User: The target is the sulfurtransferase TusA from Bacillales: MNIDLQLDAKGLACPMPIVRTKKAIDTLEAGQILEVTVTDKGSLADIPAWANASKNTILSQEVNGEEITFTIQKG

The starting design is a 92-residue minibinder: DNPENREFRIVMENFKVFARRRGNIVFAVIRDKKDVLILEFNIKDYSRDEIKEKARRFLREIRRKFGEEAYDVMLVILHILLRDLGKRLEEQ

In silico complex, binder last:
Amino acid sequence: MNIDLQLDAKGLACPMPIVRTKKAIDTLEAGQILEVTVTDKGSLADIPAWANASKNTILSQEVNGEEITFTIQKG
Amino acid sequence: DNPENREFRIVMENFKVFARRRGNIVFAVIRDKKDVLILEFNIKDYSRDEIKEKARRFLREIRRKFGEEAYDVMLVILHILLRDLGKRLEEQ
Repeated sequence: MNIDLQLDAKGLACPMPIVRTKKAIDTLEAGQILEVTVTDKGSLADIPAWANASKNTILSQEVNGEEITFTIQKG
Repeated sequence: DNPENREFRIVMENFKVFARRRGNIVFAVIRDKKDVLILEFNIKDYSRDEIKEKARRFLREIRRKFGEEAYDVMLVILHILLRDLGKRLEEQ
């Protein structure tokens, strides 16, 4: 899987991980892939909900300790 | 996933945001040293289209007075607070 952009959103509280994710996705073309890493536990629910509402696809999410990494494909 | 009881307090370098929803009452405020903008309404008093327009006007004023970052922060907040109404406040 080729990651087109990596975003470090660790240490940010809601809604900032989503704000940063939206800004990053807006720089991409359809089909390109963003990897975003967060530490906000609420993002486990909020980022997928945002992605569904905004026509972006969660390809994977992985929890490693306190870090959550999402791979999101721009719709 | 329970928008009826969410609350946000954001302190940024150039502005502060507080927003919350309690049941049907939505309250949002953004301020800096000189300006304050407030949105407050009862969801039951308005149609979905009217709520969309209220949010769009509020966000437009935020972008004008506080800039693009403030716009994005409040846009995401309002999306979260109002997502049970089944729409995005600004379509891509």

What is the site like?

Advisor: It is mostly helical. The target offers nonpolar surface at Cys14, Pro15, Met16, Ile18, Val19, Ala45, Ala49, Trp50 and Ala53, alongside the polar or charged Lys22, Lys23, Asp26, Asp46, Asn52 and Lys55. All structures and binding effects here are model predictions, and experiments might show otherwise.

User: With the starting design as the reference, what does changing binder arginine 88 to glutamine do?

Advisor: It is predicted to be tolerated, ranking about level with the reference, which stays. This loop position loses its positive charge but remains polar. Neither design docks reliably, so there are no contacts to compare.

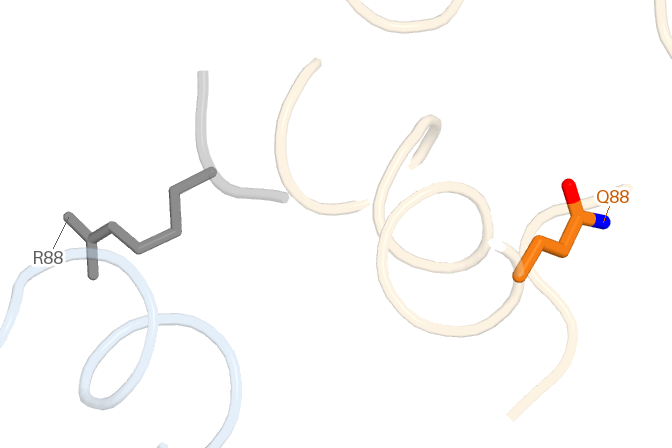
Arginine 88 to glutamine, with the old binder laid onto the new pose, the old side chain gray and the new orange; target residues, blue in close-ups, are too distant to appear. Only one of the repeated predictions is pictured each time, with dashes for its possible hydrogen bonds; some don't hold up in repeat predictions, and the text doesn't count them.

User: And phenylalanine 8 to tyrosine, in the binder's first strand?

Advisor: That variant is predicted to bind worse. Tyrosine adds a hydroxyl to the ring, which could be costly in nonpolar surroundings, though the pose is too uncertain before and after to confirm this.

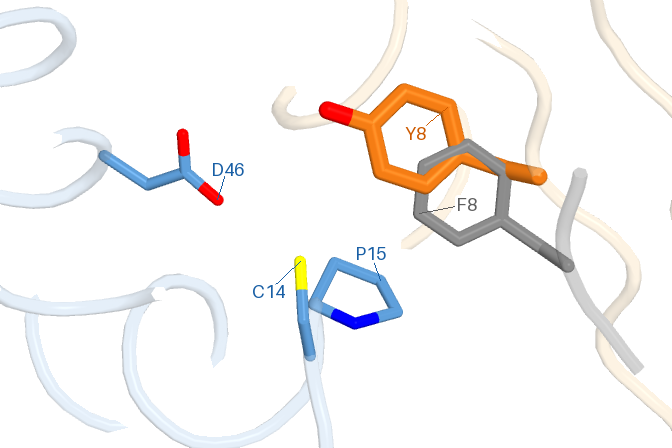
Phenylalanine 8 to tyrosine, with target Cys14, Pro15 and Asp46.

User: What about arginine 6 to serine, on the same strand?

Advisor: Predicted affinity falls. A long, positive side chain gives way to a short, neutral one. The charge or the reach may matter, but neither design has a dependable pose.

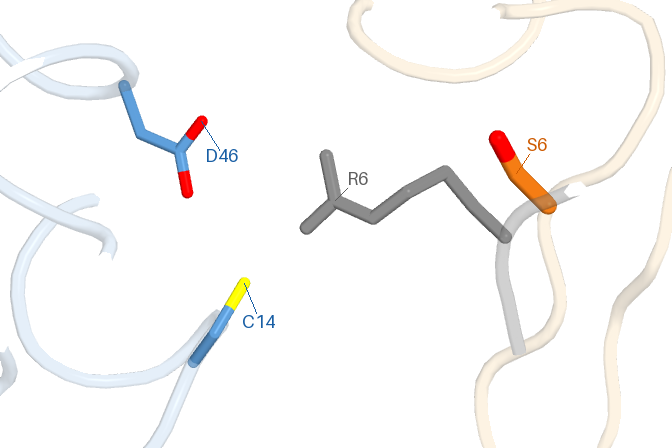
Arginine 6 to serine, with target Cys14 and Asp46.

User: How does aspartate 72 to phenylalanine fare, in the binder's second helix?

Advisor: It ranks lower. A small acid becomes a bulky, nonpolar ring, so either lost charge or crowding could be responsible. The binder's placement is unresolved with both residues.

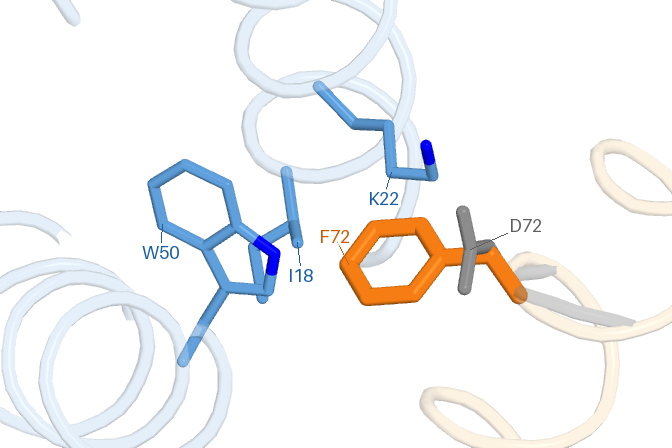
Aspartate 72 to phenylalanine, with the old binder laid onto the new pose beside target Ile18, Lys22 and Trp50.

User: And aspartate 72 to tyrosine?

Advisor: This is also predicted to be damaging, again without trustworthy contacts. A hydroxyl does not rescue the ring, which suggests that the position prefers something small or negatively charged. The binder keeps Asp72.

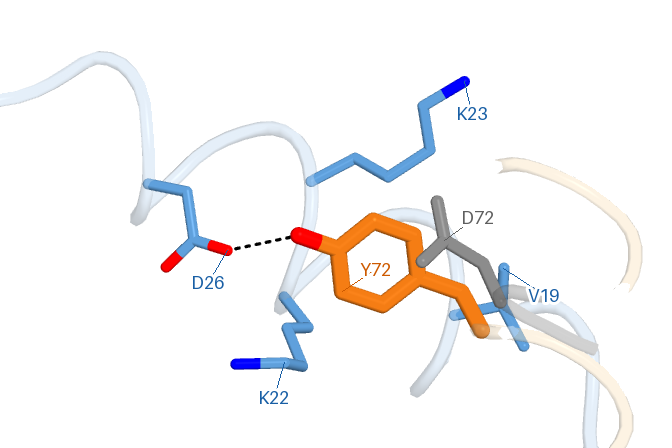
Aspartate 72 to tyrosine, with target Val19, Lys22, Lys23 and Asp26.

User: Back on the first strand, what does phenylalanine 8 to methionine do?

Advisor: Predicted affinity is about unchanged, and the reference stays. The pose remains uncertain. Since methionine is tolerated where tyrosine is not, nonpolar character may matter more here than an aromatic ring.

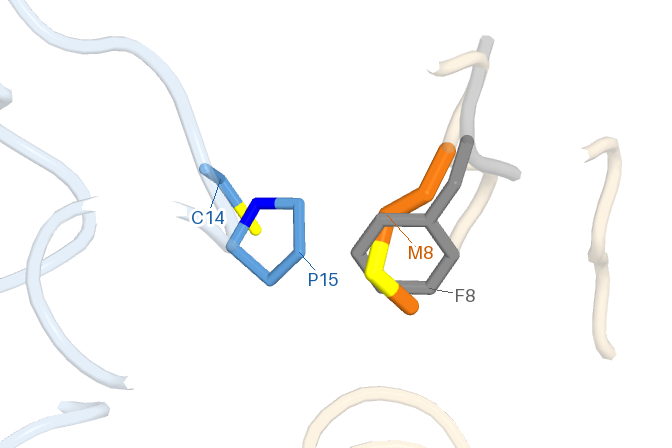
Phenylalanine 8 to methionine, with target Cys14 and Pro15.

User: What happens with isoleucine 80 to tyrosine, in the second helix?

Advisor: The variant is predicted to bind worse. Tyrosine is larger and more polar than isoleucine and may fit poorly, but there is no reliable geometry for either to show how.

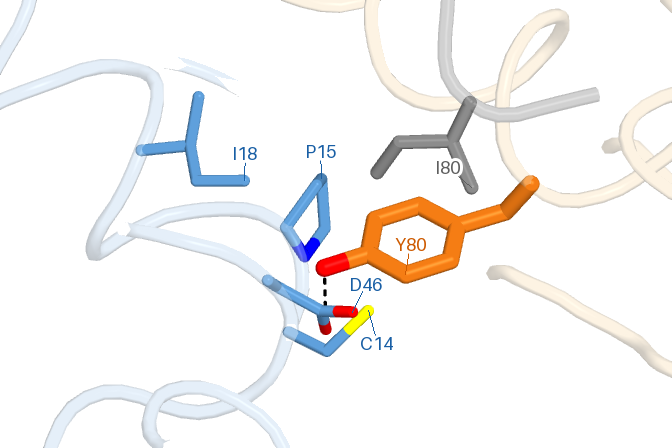
Isoleucine 80 to tyrosine, with target Cys14, Pro15, Ile18 and Asp46.

User: How about arginine 6 to glutamate, in the first strand?

Advisor: It ranks lower than the reference. This change reverses the charge, and the docking stays ambiguous. Serine and glutamate both remove a positive group and both lose ground, so that group is plausibly useful.

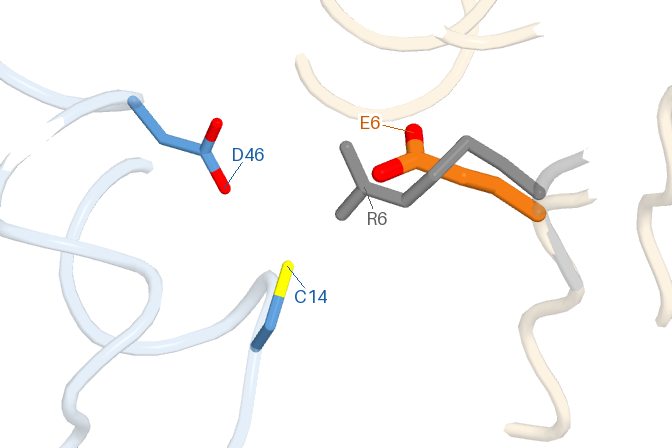
Arginine 6 to glutamate, with target Cys14 and Asp46.

User: And isoleucine 77 to tryptophan, in the second helix?

Advisor: Predicted affinity drops. Both residues are hydrophobic, so the much larger indole ring may simply be hard to accommodate. Without a settled pose, that remains an inference.

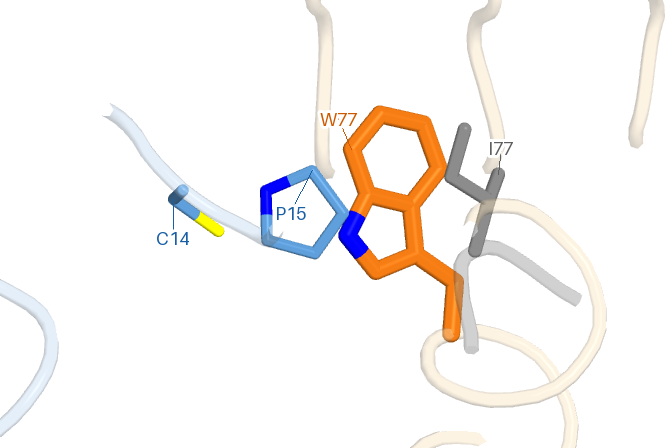
Isoleucine 77 to tryptophan, with target Cys14 and Pro15.

User: What does valine 73 to lysine do in that helix?

Advisor: It is predicted to be damaging. A compact, nonpolar side chain becomes long and charged, which would be costly if it were buried without a partner. Neither pose is firm enough to tell.

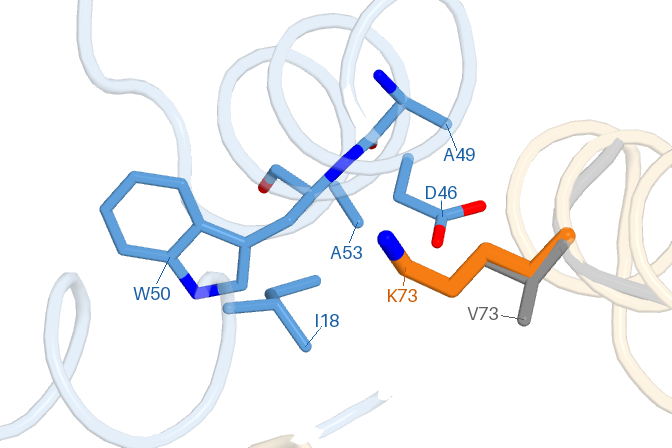
Valine 73 to lysine, with the old binder laid onto the new pose beside target Ile18, Asp46, Ala49, Trp50 and Ala53.

User: What about arginine 88 to histidine, in the loop after that helix?

Advisor: It ranks about the same and is not carried forward. Binder Arg88 has no assignable contacts in the reference, while His88 just grazes target Lys55. With glutamine also tolerated, this position seems undemanding in the starting design.

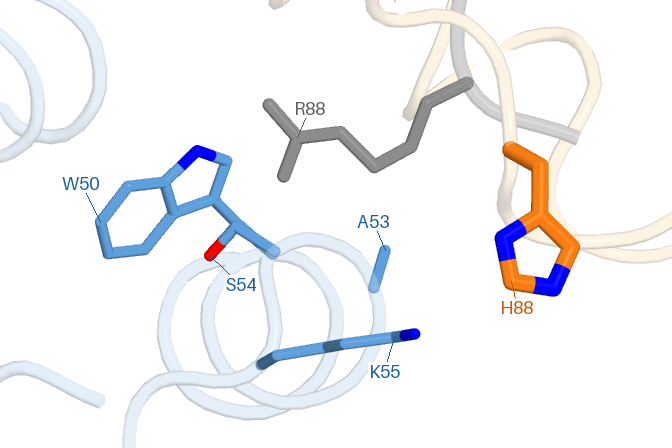
Arginine 88 to histidine, with target Trp50, Ala53, Ser54 and Lys55.

User: How does isoleucine 77 to methionine fare, in the second helix?

Advisor: The change is predicted to be tolerated, with no gain, so the reference holds. Contacts are unclear for both residues, but flexible methionine may adapt to a space that rigid tryptophan cannot.

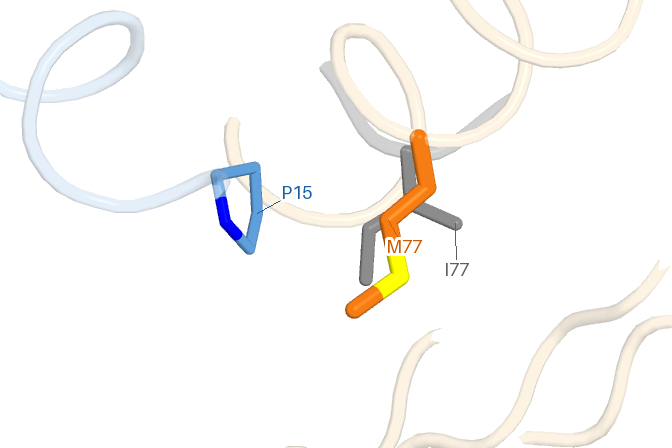
Isoleucine 77 to methionine, with target Pro15.

User: And lysine 87 to leucine, in the loop after the helix?

Advisor: This variant is predicted to bind better and becomes the reference. Unlike the start, it has a credible pose, in which binder Leu87 only brushes target Ala53. So light a contact hardly explains the gain. Replacing a charge with a nonpolar group might instead help settle the binder's own loop.

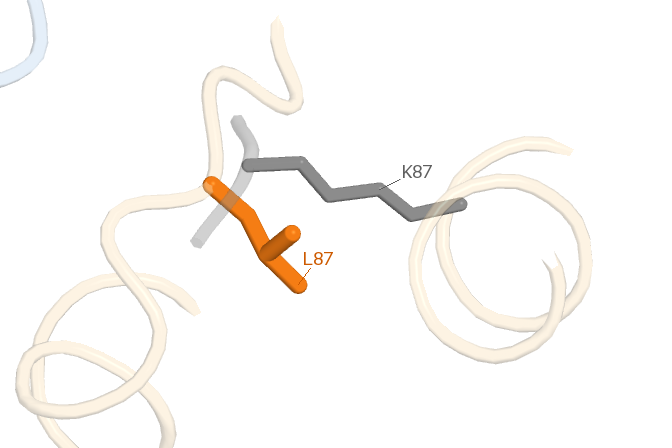
Lysine 87 to leucine, with no target residue near enough to draw.

User: With binder Leu87 in place, what does histidine 79 to isoleucine do in the second helix?

Advisor: Predicted affinity rises sharply, making this the new reference. Binder His79 rests against target Ala53, whereas Ile79 keeps that contact and also lies against target Trp50. An indole ring and a methyl group form a largely nonpolar patch. Isoleucine probably suits it because it can cover that surface without burying polar ring nitrogens that need hydrogen bonds.

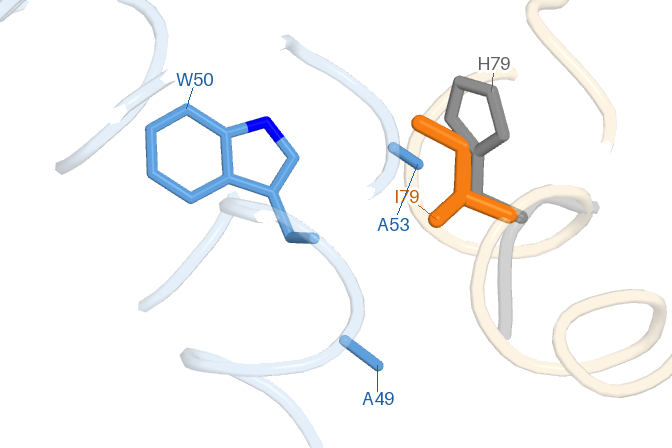
Histidine 79 to isoleucine, with target Ala49, Trp50 and Ala53.

User: What happens with glutamate 90 to lysine, in the loop near the binder's C terminus?

Advisor: It is predicted to bind far worse, so the binder keeps Glu90. The glutamate forms a salt bridge with target Lys22, although it also sits near the negative target Asp26. Lysine loses that bridge and lies against target Ser54 instead. The likely lesson is that pairing with target Lys22 outweighs repulsion from the neighboring acid, and that a positive side chain is turned away from this spot.

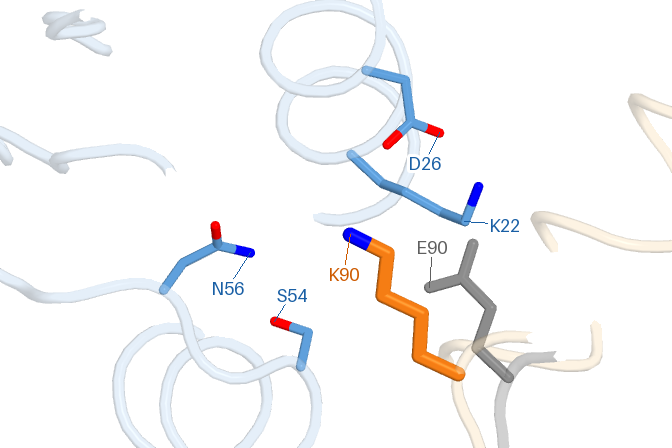
Glutamate 90 to lysine, with target Lys22, Asp26, Ser54 and Asn56.

User: How about isoleucine 79 to tyrosine, back in the second helix?

Advisor: That ranks far lower, and binder Ile79 stays. Tyrosine meets the same target residues, Trp50 and Ala53, but contacts shift elsewhere: binder Val76 now reaches target Pro15, while binder Arg83 loses its packing against target Ala49. The larger ring may be nudging the helix out of place. Histidine and tyrosine both trail isoleucine by a wide margin, suggesting that this patch prefers a compact aliphatic group to a ring with polar atoms.

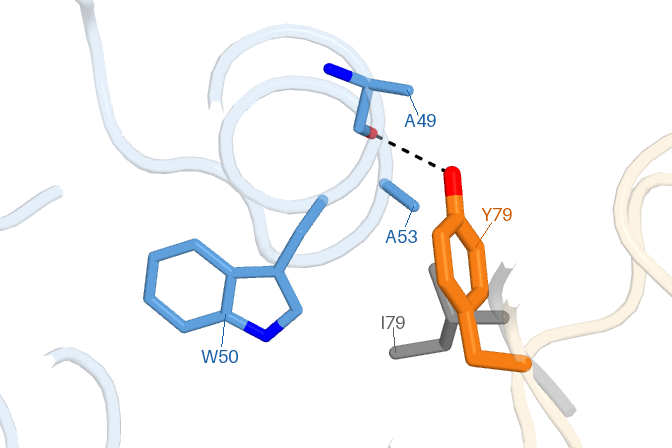
Isoleucine 79 to tyrosine, with target Ala49, Trp50 and Ala53.

User: And isoleucine 10 to valine, in the first strand?

Advisor: It is predicted to be advantageous and is carried forward. Both side chains sit against target Pro15, so the contacts alone do not account for the difference. Valine keeps the branched shape that suits a strand but is one carbon smaller, which may let the strand fit more comfortably against the proline.

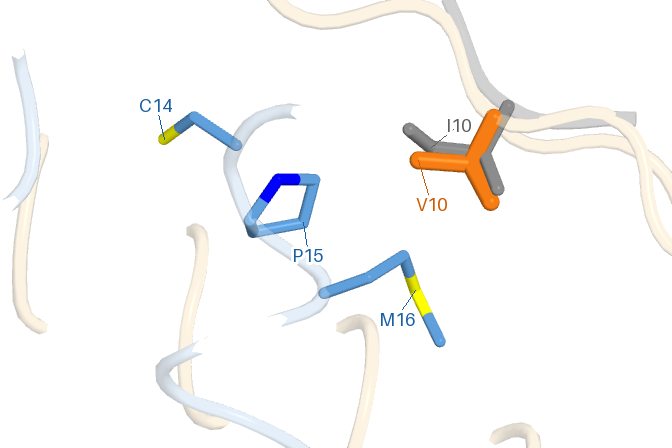
Isoleucine 10 to valine, with target Cys14, Pro15 and Met16.

User: Which design ranks highest overall?

Advisor: The one combining lysine 87 to leucine, histidine 79 to isoleucine and isoleucine 10 to valine. It is predicted to bind far better than the start, and its interface is modelled with confidence.

Its sequence is: DNPENREFRVVMENFKVFARRRGNIVFAVIRDKKDVLILEFNIKDYSRDEIKEKARRFLREIRRKFGEEAYDVMLVILIILLRDLGLRLEEQ

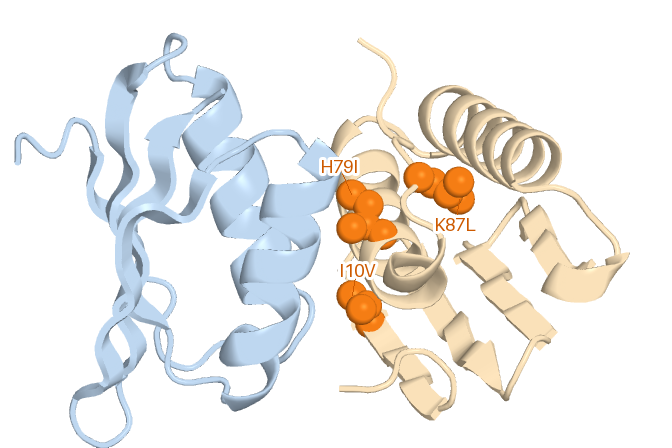
The whole final complex, with the target pale blue, the binder pale orange and the side chains that differ from the start as orange spheres.

User: What does this target want from a binder, then?

Advisor: The predictions favor a closely fitted nonpolar center with salt bridges around it. In the final complex, the binder's second helix places Ile79 on target Trp50 and Ala53, Val76 on target Ile18 and Val19, Val73 on target Val19, and Ile77 on target Pro15. The binder's first strand adds Phe8, Val10 and Met12 over the target stretch from Cys14 to Met16.

Around that center, binder Arg6 and Arg83 pair with target Asp46, while binder Asp72 and Glu90 pair with target Lys22. These bridges may explain why every replacement tried at binder positions 6, 72 and 90 ranks lower. Binder Arg88 hydrogen-bonds to the backbone of target Asn52, although it is replaceable in the starting design.

On the binder, the predictions therefore favor isoleucine at 79, valine at 10, leucine at 87, nonpolar side chains at 8, 73 and 77, a positive charge at 6, and acids at 72 and 90. They argue against removing or reversing those charges, putting lysine at 73, adding a hydroxyl to the ring at 8, or introducing bulky aromatics at 72, 77, 79 or 80.